The target is a DUF771 domain-containing protein from Macrococcus.

Target sequence: MQTLQAQIQIPPEFVLISKVEYEELLNNTLDGKFLSLKEVAEHIGCSTAYLKNEILYHPRYKEEIEKWCHFPTSSGDHYRFHAKSLYQFLDRESVKLFLKKKY

Starting minibinder, the initial baseline: SKEEKKEIEKYEKLFDKYLEQIKKGDPEAIEKFQDLMYAFLEKDFGPAGDKILEKFKERFEKILSQ

The predicted pose of the binder on its target:
Amino acid sequence: MQTLQAQIQIPPEFVLISKVEYEELLNNTLDGKFLSLKEVAEHIGCSTAYLKNEILYHPRYKEEIEKWCHFPTSSGDHYRFHAKSLYQFLDRESVKLFLKKKY
Amino acid sequence: SKEEKKEIEKYEKLFDKYLEQIKKGDPEAIEKFQDLMYAFLEKDFGPAGDKILEKFKERFEKILSQ
């Protein structure tokens, strides 16, 4: 087996980290973070109506989403999303949610 | 509010109407029902409205699964 060796200089505005360290940094920035309905819709690039109709109340996803999303029950109550769980869900389901629909 | 409740009732009647049409096999009623769900959600009637939508979505899905 033959390997190539190269000396690579990293500009001072960049750092070299492993994929494991990168994933750990992402997870740590999301620890304890909760998002509002509007924030989630803006992050995804959809309306709050689309978010509710196609994701939150979709029969396939509702049971899972309820595990990490607070659904409001009364006036003055609001949606709250556990950010880390939401992003993991979206990464897993993004193709099914957004690319399977006819335009 | 009293006007909000009256408006919600108008939507509920339309939801019921389109669900009956879907049951009878009306080919256009599915799209009309879906459009109505979005119009209702855009009104943003709050948690009570979202619960009403969930109820009608459950009925819609049950009809389609038959």
């Amino acid at each position: 087996m033959q390997t190539l060796q190269a000396q690579i200089q990293i500009p001072p505005e960049f750092v070299l980290i492993s994929k494991v360290e990168y994933e750990e940094l992402l997870n740590n920035t999301l620890d304890g973070k909760f998002l509002s309905l509007k924030e989630v819709a803006e992050h995804i690039g959809c309306s709050t109506a689309y978010l509710k109709n196609e994701i939150l109340y979709h029969p396939r996803y509702k049971e899972e989403i309820e595990k990490w999303c607070h659904f409001p029950t009364s006036s003055g109550d609001h949606y709250r999303f556990h950010a880390k769980s939401l992003y993991q869900f979206l990464d897993r389901e993004s193709v099914k949610l957004f690319l399977k629909k006819k335009y | 509010s009293k006007e909000e409740k009256k408006e919600i009732e108008k939507y509920e009647k339309l939801f019921d109407k389109y669900l009956e049409q879907i049951k009878k096999g009306d080919p256009e009623a599915i799209e009309k029902f879906q459009d109505l769900m979005y119009a209702f959600l855009e009104k943003d009637f709050g948690p009570a409205g979202d619960k009403i939508l969930e109820k009608f979505k459950e009925r819609f899905e049950k009809i389609l699964s038959q």

All structures and binding effects here are computed, not measured.

Q: What happens when the binder's leucine 41 goes to valine, proline 47 to alanine, leucine 53 to glutamate and glutamate 61 to tyrosine?

A: The mutant scores far below the baseline and has no reliable pose. Pro47, on helix 3, had rested against the target's Pro72–Ser74 loop, and Leu41, on helix 2, against target Ala49, Lys52 and Asn53. Smaller side chains may loosen both patches, but no single edit can be blamed.

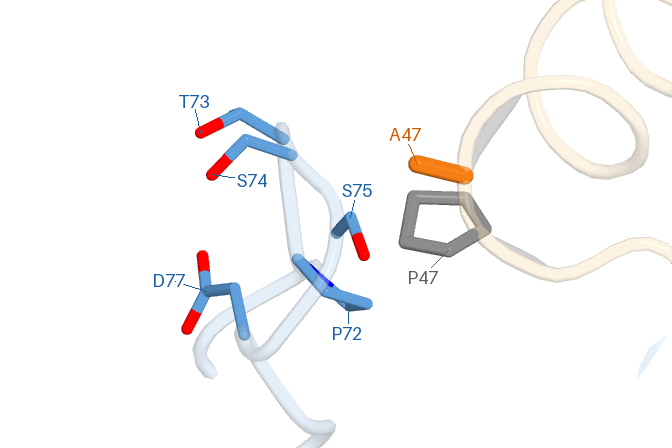
Proline 47 to alanine, overlaid by target Pro72–Ser74, with old side chains gray, new ones orange and target residues blue. Only one of the repeated predictions is pictured each time, with dashes for its possible hydrogen bonds; the discussion ignores those that don't recur across predictions.

Q: What about methionine 37 to leucine, leucine 41 to isoleucine, glutamate 42 to arginine and aspartate 50 to serine?

A: Predicted affinity falls steeply, and the binder's placement is uncertain. Its Asp50 had formed a salt bridge with target Lys52 and a hydrogen bond with Tyr79. Short, neutral serine cannot supply that charge, a plausible part of the loss.

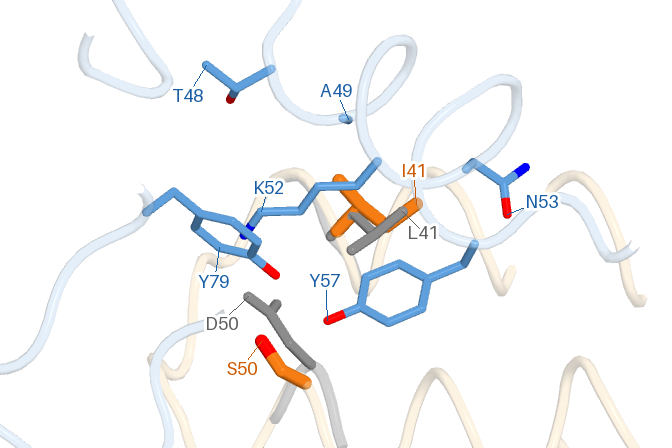
Leucine 41 to isoleucine and aspartate 50 to serine, overlaid near target Lys52, Asn53 and Tyr79.

Q: How does the binder fare with glutamate 42 to tyrosine and aspartate 50 to glutamine?

A: Predicted binding is much weaker, with no dependable pose. Glutamine can hydrogen-bond but cannot form the salt bridge to target Lys52. Tyrosine also adds bulk where Glu42 touched target Ala49, so either edit could be responsible.

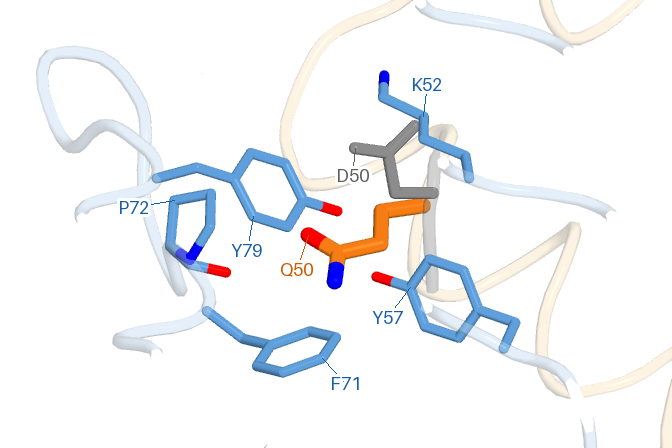
Aspartate 50 to glutamine, overlaid near target Lys52, Tyr57 and Tyr79.

Q: What follows from leucine 41 to tyrosine, glutamate 42 to asparagine, proline 47 to serine and glutamate 61 to valine?

A: This set is predicted to weaken binding greatly, leaving the docking unresolved. An aromatic ring may crowd the target helix where Leu41 fitted, while serine gives up proline's rigid ring beside the target loop.

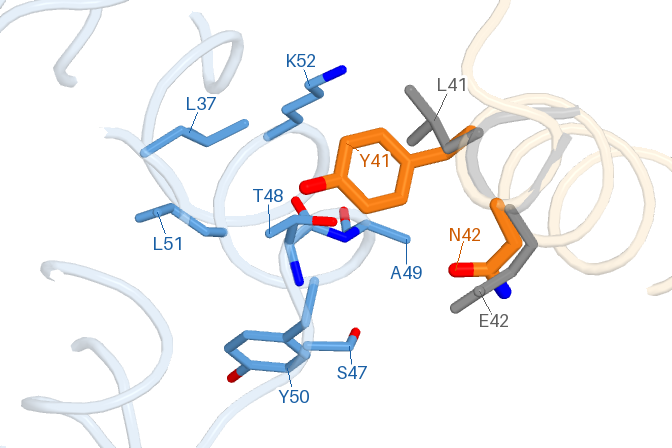
Leucine 41 to tyrosine and glutamate 42 to asparagine, overlaid near target Ala49 and Lys52.

Q: Suppose tyrosine 38 goes to phenylalanine, glutamate 42 to phenylalanine, proline 47 to aspartate and lysine 57 to glutamine?

A: The mutant is far inferior by the score, and no trustworthy complex emerges. Phenylalanine lacks the hydroxyl that lets binder Tyr38 hydrogen-bond to target Glu54. Binder Lys57 had bonded to both backbone and side chain of target Asn53, which the shorter glutamine may not reach.

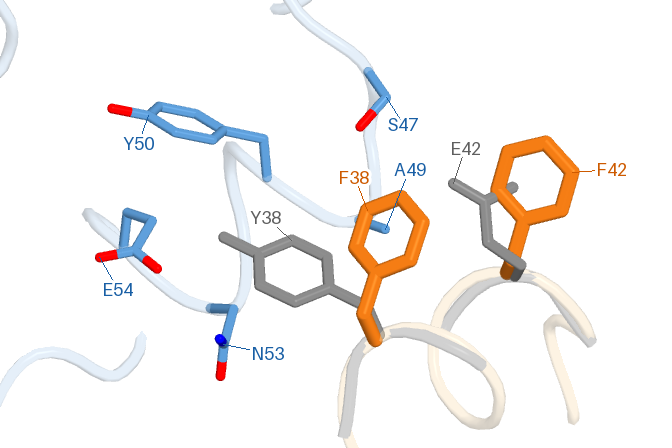
Tyrosine 38 and glutamate 42, each to phenylalanine, overlaid near target Ala49, Tyr50 and Glu54.

Q: What is the effect of glutamine 34 to aspartate and leucine 53 to isoleucine?

A: Predicted affinity rises, and this mutant becomes the baseline. On helix 2, Gln34 had no lasting contact, whereas Asp34 hydrogen-bonds to target Asn53 and Tyr103, despite the like charge of target Glu54 nearby. On helix 3, Leu53 only grazed target Asn53, whereas Ile53 lies against the ring of target Tyr57. Binder Tyr38 also gains a hydrogen bond to Asn53, while Glu42 eases away from Ala49. Either the polar or the hydrophobic gain could explain the rise.

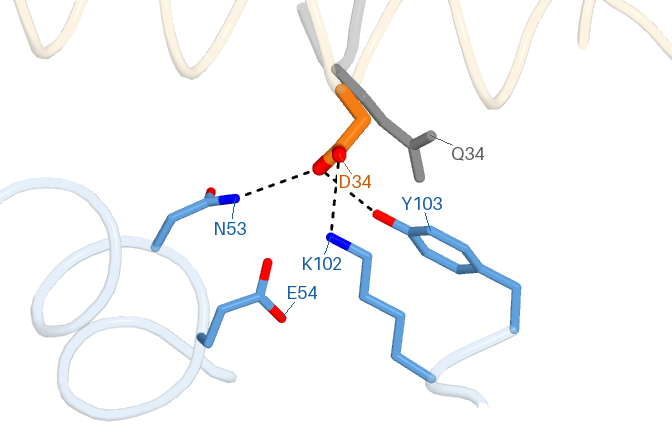
Glutamine 34 to aspartate beside target Asn53, Glu54, Lys102 and Tyr103.

Q: How do aspartate 50 to glutamate, lysine 57 to tyrosine, glutamate 58 to aspartate and glutamate 61 to threonine compare?

A: Together they score far below the new baseline, without a credible pose. Glutamate keeps the charge at 50, but its extra length may misalign it with target Lys52 and Tyr79. Tyrosine also replaces the flexible lysine that reached target Asn53.

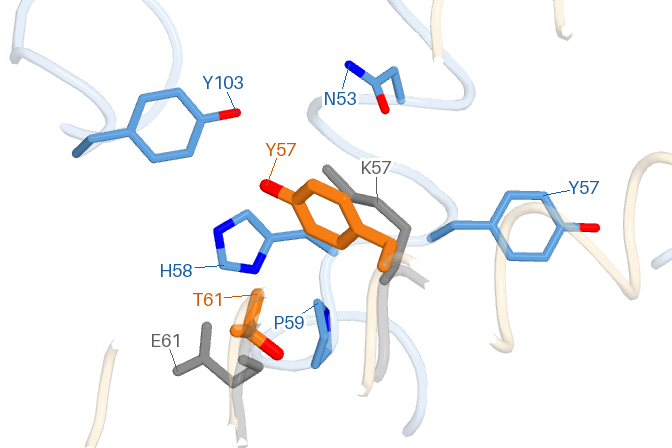
Lysine 57 to tyrosine and glutamate 61 to threonine, overlaid near target Asn53, Tyr57 and Pro59.

Q: What comes of leucine 41 to valine, glutamate 42 to aspartate, phenylalanine 60 to glutamate and glutamate 61 to lysine?

A: Predicted binding is about the same, so the baseline stays. Val41 keeps leucine's contacts, Asp42 meets target Ala49, and Lys61 still touches target Pro59 while reaching Tyr103. Salt bridges appear from binder Glu60 to target Lys102 and from binder Asp44 to target Lys52. Binder Asp34 and Tyr38 lose their hydrogen bonds to Asn53, perhaps cancelling those gains.

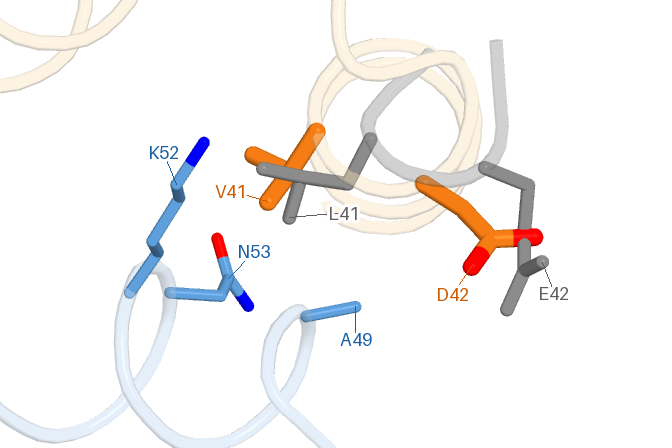
Leucine 41 to valine and glutamate 42 to aspartate beside target Ala49, Lys52 and Asn53.

Q: What do lysine 10 to glutamate and isoleucine 52 to valine do?

A: The score holds level, and neither edit is kept. These binder positions, on helices 1 and 3, have no steady target contact before or after. Binder Asp34 loses its hydrogen bond to target Asn53, suggesting that bond is dispensable.

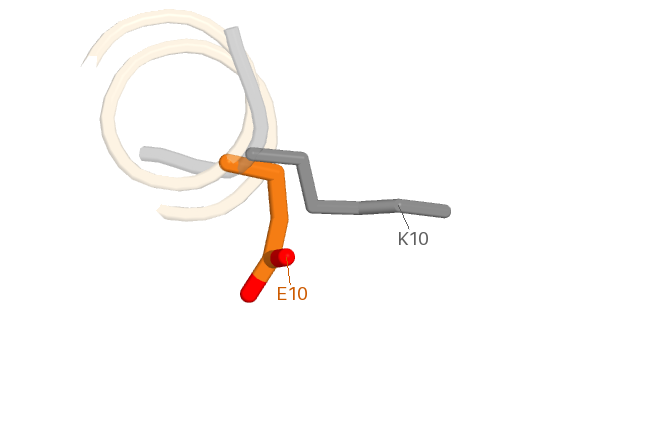
Lysine 10 to glutamate, with no target residue near enough to draw.

Q: And glutamate 54 to alanine with glutamate 61 to aspartate?

A: Predicted affinity falls sharply. Binder Glu54 had lain against target Tyr57 and formed a salt bridge with Lys62, and binder Glu61 had touched target Pro59. Neither shorter replacement holds a contact. Binder Asp50 and Lys57 also lose their packing against Tyr57, suggesting that helix 3 depends on this reach.

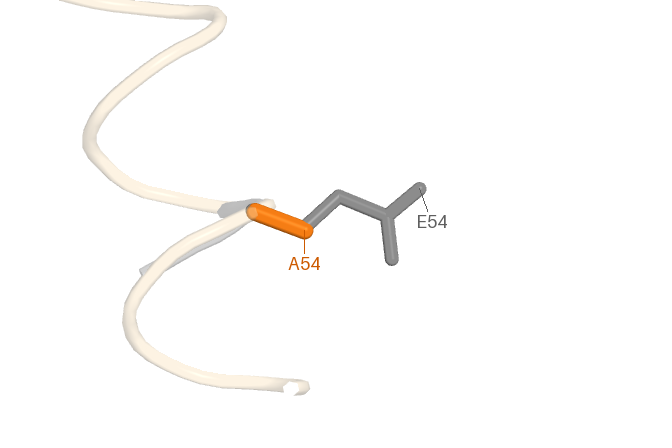
Glutamate 54 to alanine, with the old binder overlaid on the new pose and no target residue near enough to draw.

Q: What if lysine 5 and lysine 10 each go to glutamate?

A: Predicted binding is essentially unchanged, and the baseline stands. Both sit on binder helix 1, off the interface, which probably explains why reversing their charge matters little.

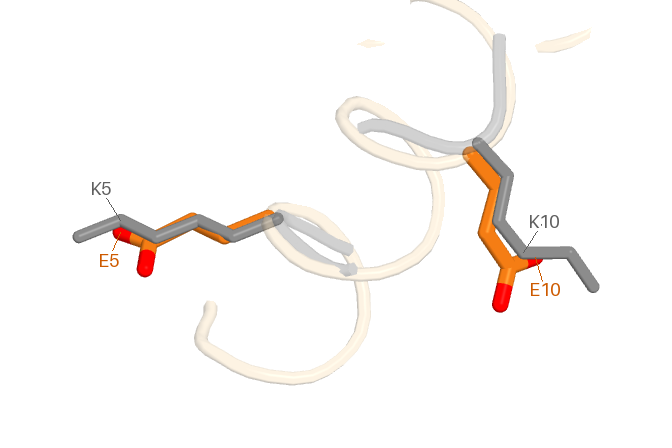
Lysines 5 and 10 to glutamate, with no target residue near enough to draw.

Q: Where do aspartate 34 to glutamine, proline 47 to valine, lysine 57 to arginine and phenylalanine 60 to lysine lead?

A: The mutant scores far below the baseline. Gln34 bonds to target Glu54 instead of Asn53 and Tyr103. Arg57 bonds to the backbone of target Asn53 and Tyr57 but drops the Asn53 side chain. Val47 still meets the target loop, and Lys60 merely brushes Tyr103. Binder Ile53 also leaves Tyr57, so the contacts gained with Asp34 and Ile53 are undone, though that may not explain so large a fall.

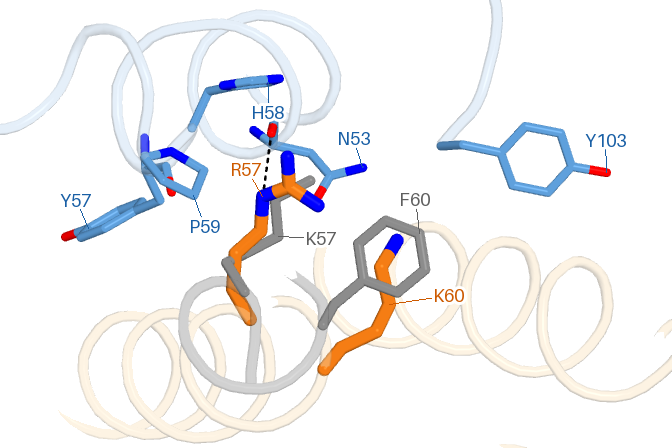
Lysine 57 to arginine and phenylalanine 60 to lysine near target Asn53, Tyr57 and Tyr103.

Q: What results from tyrosine 38 to phenylalanine, glutamate 42 to methionine, aspartate 50 to glutamine and lysine 57 to glutamine?

A: Predicted binding is far weaker, and the pose cannot be trusted. The edits remove a hydroxyl and charges that served target Lys52, Asn53, Glu54 and Tyr79, probably too much polar anchoring to lose together.

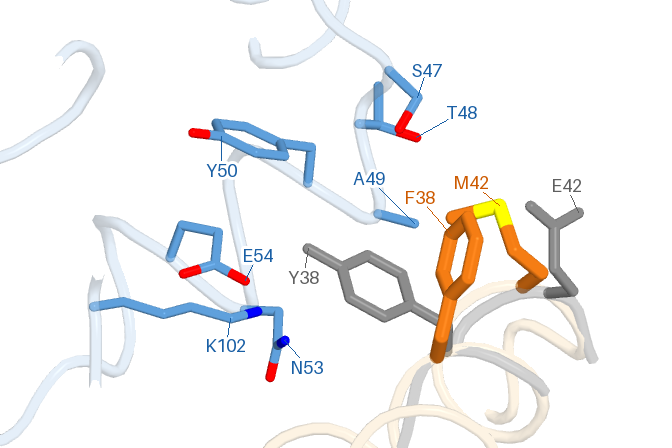
Tyrosine 38 to phenylalanine and glutamate 42 to methionine, overlaid near target Ala49, Asn53 and Glu54.

Q: How about lysine 2 to leucine and aspartate 35 to glutamate?

A: The mutant roughly ties with the baseline and is set aside. Neither binder position engages the target with either side chain.

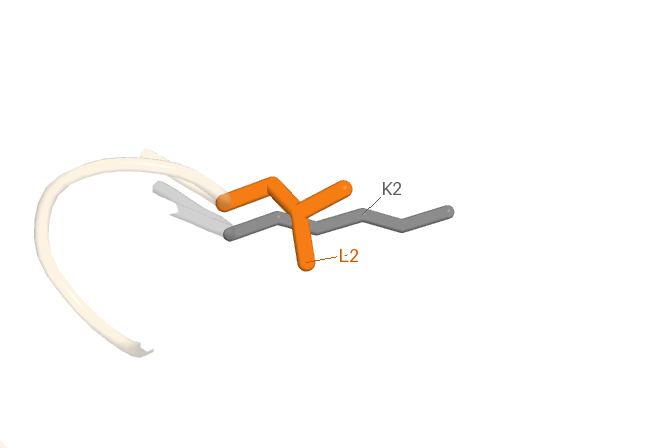
Lysine 2 to leucine, with no target residue near enough to draw.

Q: What happens with methionine 37 to glutamine, tyrosine 38 to glycine, leucine 41 to alanine and lysine 57 to leucine?

A: These edits are predicted to weaken binding severely. Gly38 gives up tyrosine's contacts with target Ala49, Tyr50 and Glu54, and may destabilize helix 2. Ala41 reaches only Ala49, and Leu57 keeps its packing but has no side-chain hydrogen bonds to offer. Gln37 bonds to target Asn53, which methionine only skimmed, but apparently cannot compensate.

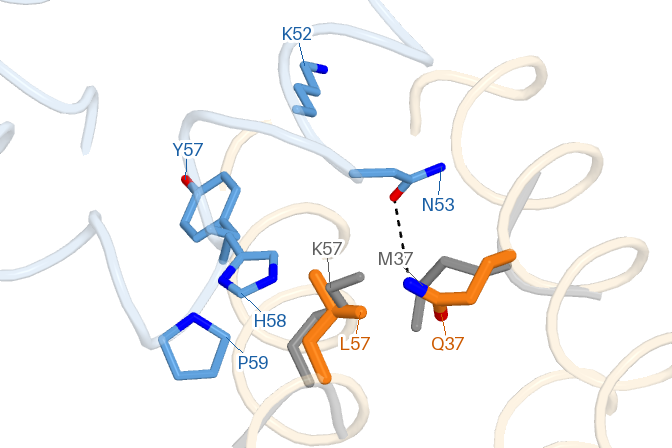
Lysine 57 to leucine and methionine 37 to glutamine near target Asn53 and Tyr57.

Q: What is the outcome of lysine 2 to leucine, lysine 5 to glutamate, phenylalanine 40 to histidine and leucine 41 to threonine?

A: The mutant is superior by the score and becomes the baseline. Thr41 retains leucine's packing against target Ala49, Lys52 and Asn53 and adds a hydrogen bond to Asn53, as binder Asp34, Tyr38 and Lys57 give up bonds to that residue. Binder Asp44 gains a salt bridge to Lys52, and Tyr38 settles against target Glu54. Threonine is a plausible contributor, since the other edited positions make no steady contact, but it is not tested alone.

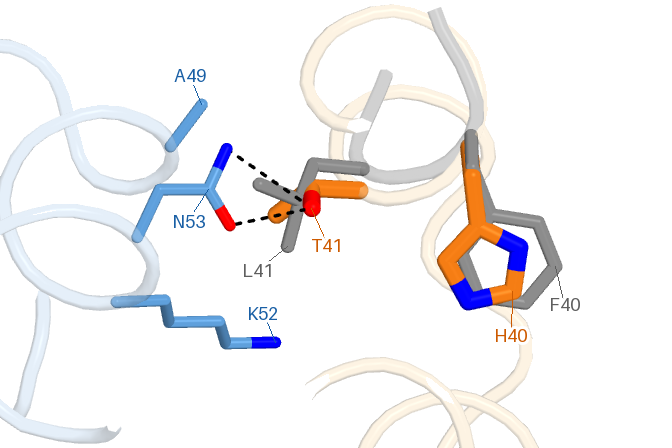
Leucine 41 to threonine and phenylalanine 40 to histidine near target Ala49, Lys52 and Asn53.

This last baseline is the best design overall, scoring far above the start with a confidently predicted interface. It carries Leu2, Glu5, Asp34, His40, Thr41 and Ile53.

Final sequence: SLEEEKEIEKYEKLFDKYLEQIKKGDPEAIEKFDDLMYAHTEKDFGPAGDKIIEKFKERFEKILSQ

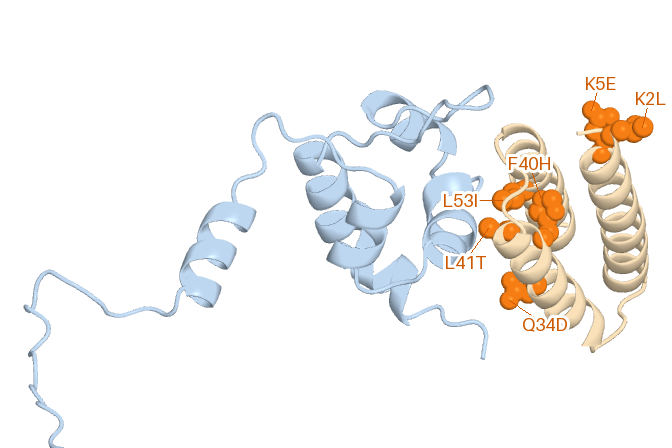
The final complex, with the target pale blue, the binder pale orange and side chains that differ from the start as orange spheres.

The predictions favor a binder that grips the target's Ala49–Tyr57 stretch with helices 2 and 3. On helix 2, they favor aspartate at 34 for target Lys102 and Tyr103, tyrosine's ring and hydroxyl at 38 for Tyr50 and Glu54, and a compact side chain at 41, preferably threonine, for Asn53. Binder Asp44 and Asp50 supply negative charge for target Lys52. On helix 3, they favor proline at 47 against the target loop, isoleucine at 53 against Tyr57, glutamate at 54 for Lys62, lysine at 57 for Asn53, and a long side chain at 61 to reach Pro59.

Avoid replacing binder Tyr38, Pro47, Asp50, Glu54 or Lys57: every mutant that does so scores far lower, although always with other edits present. The tested helix 1 positions appear tolerant, and extra salt bridges do not by themselves ensure stronger predicted binding.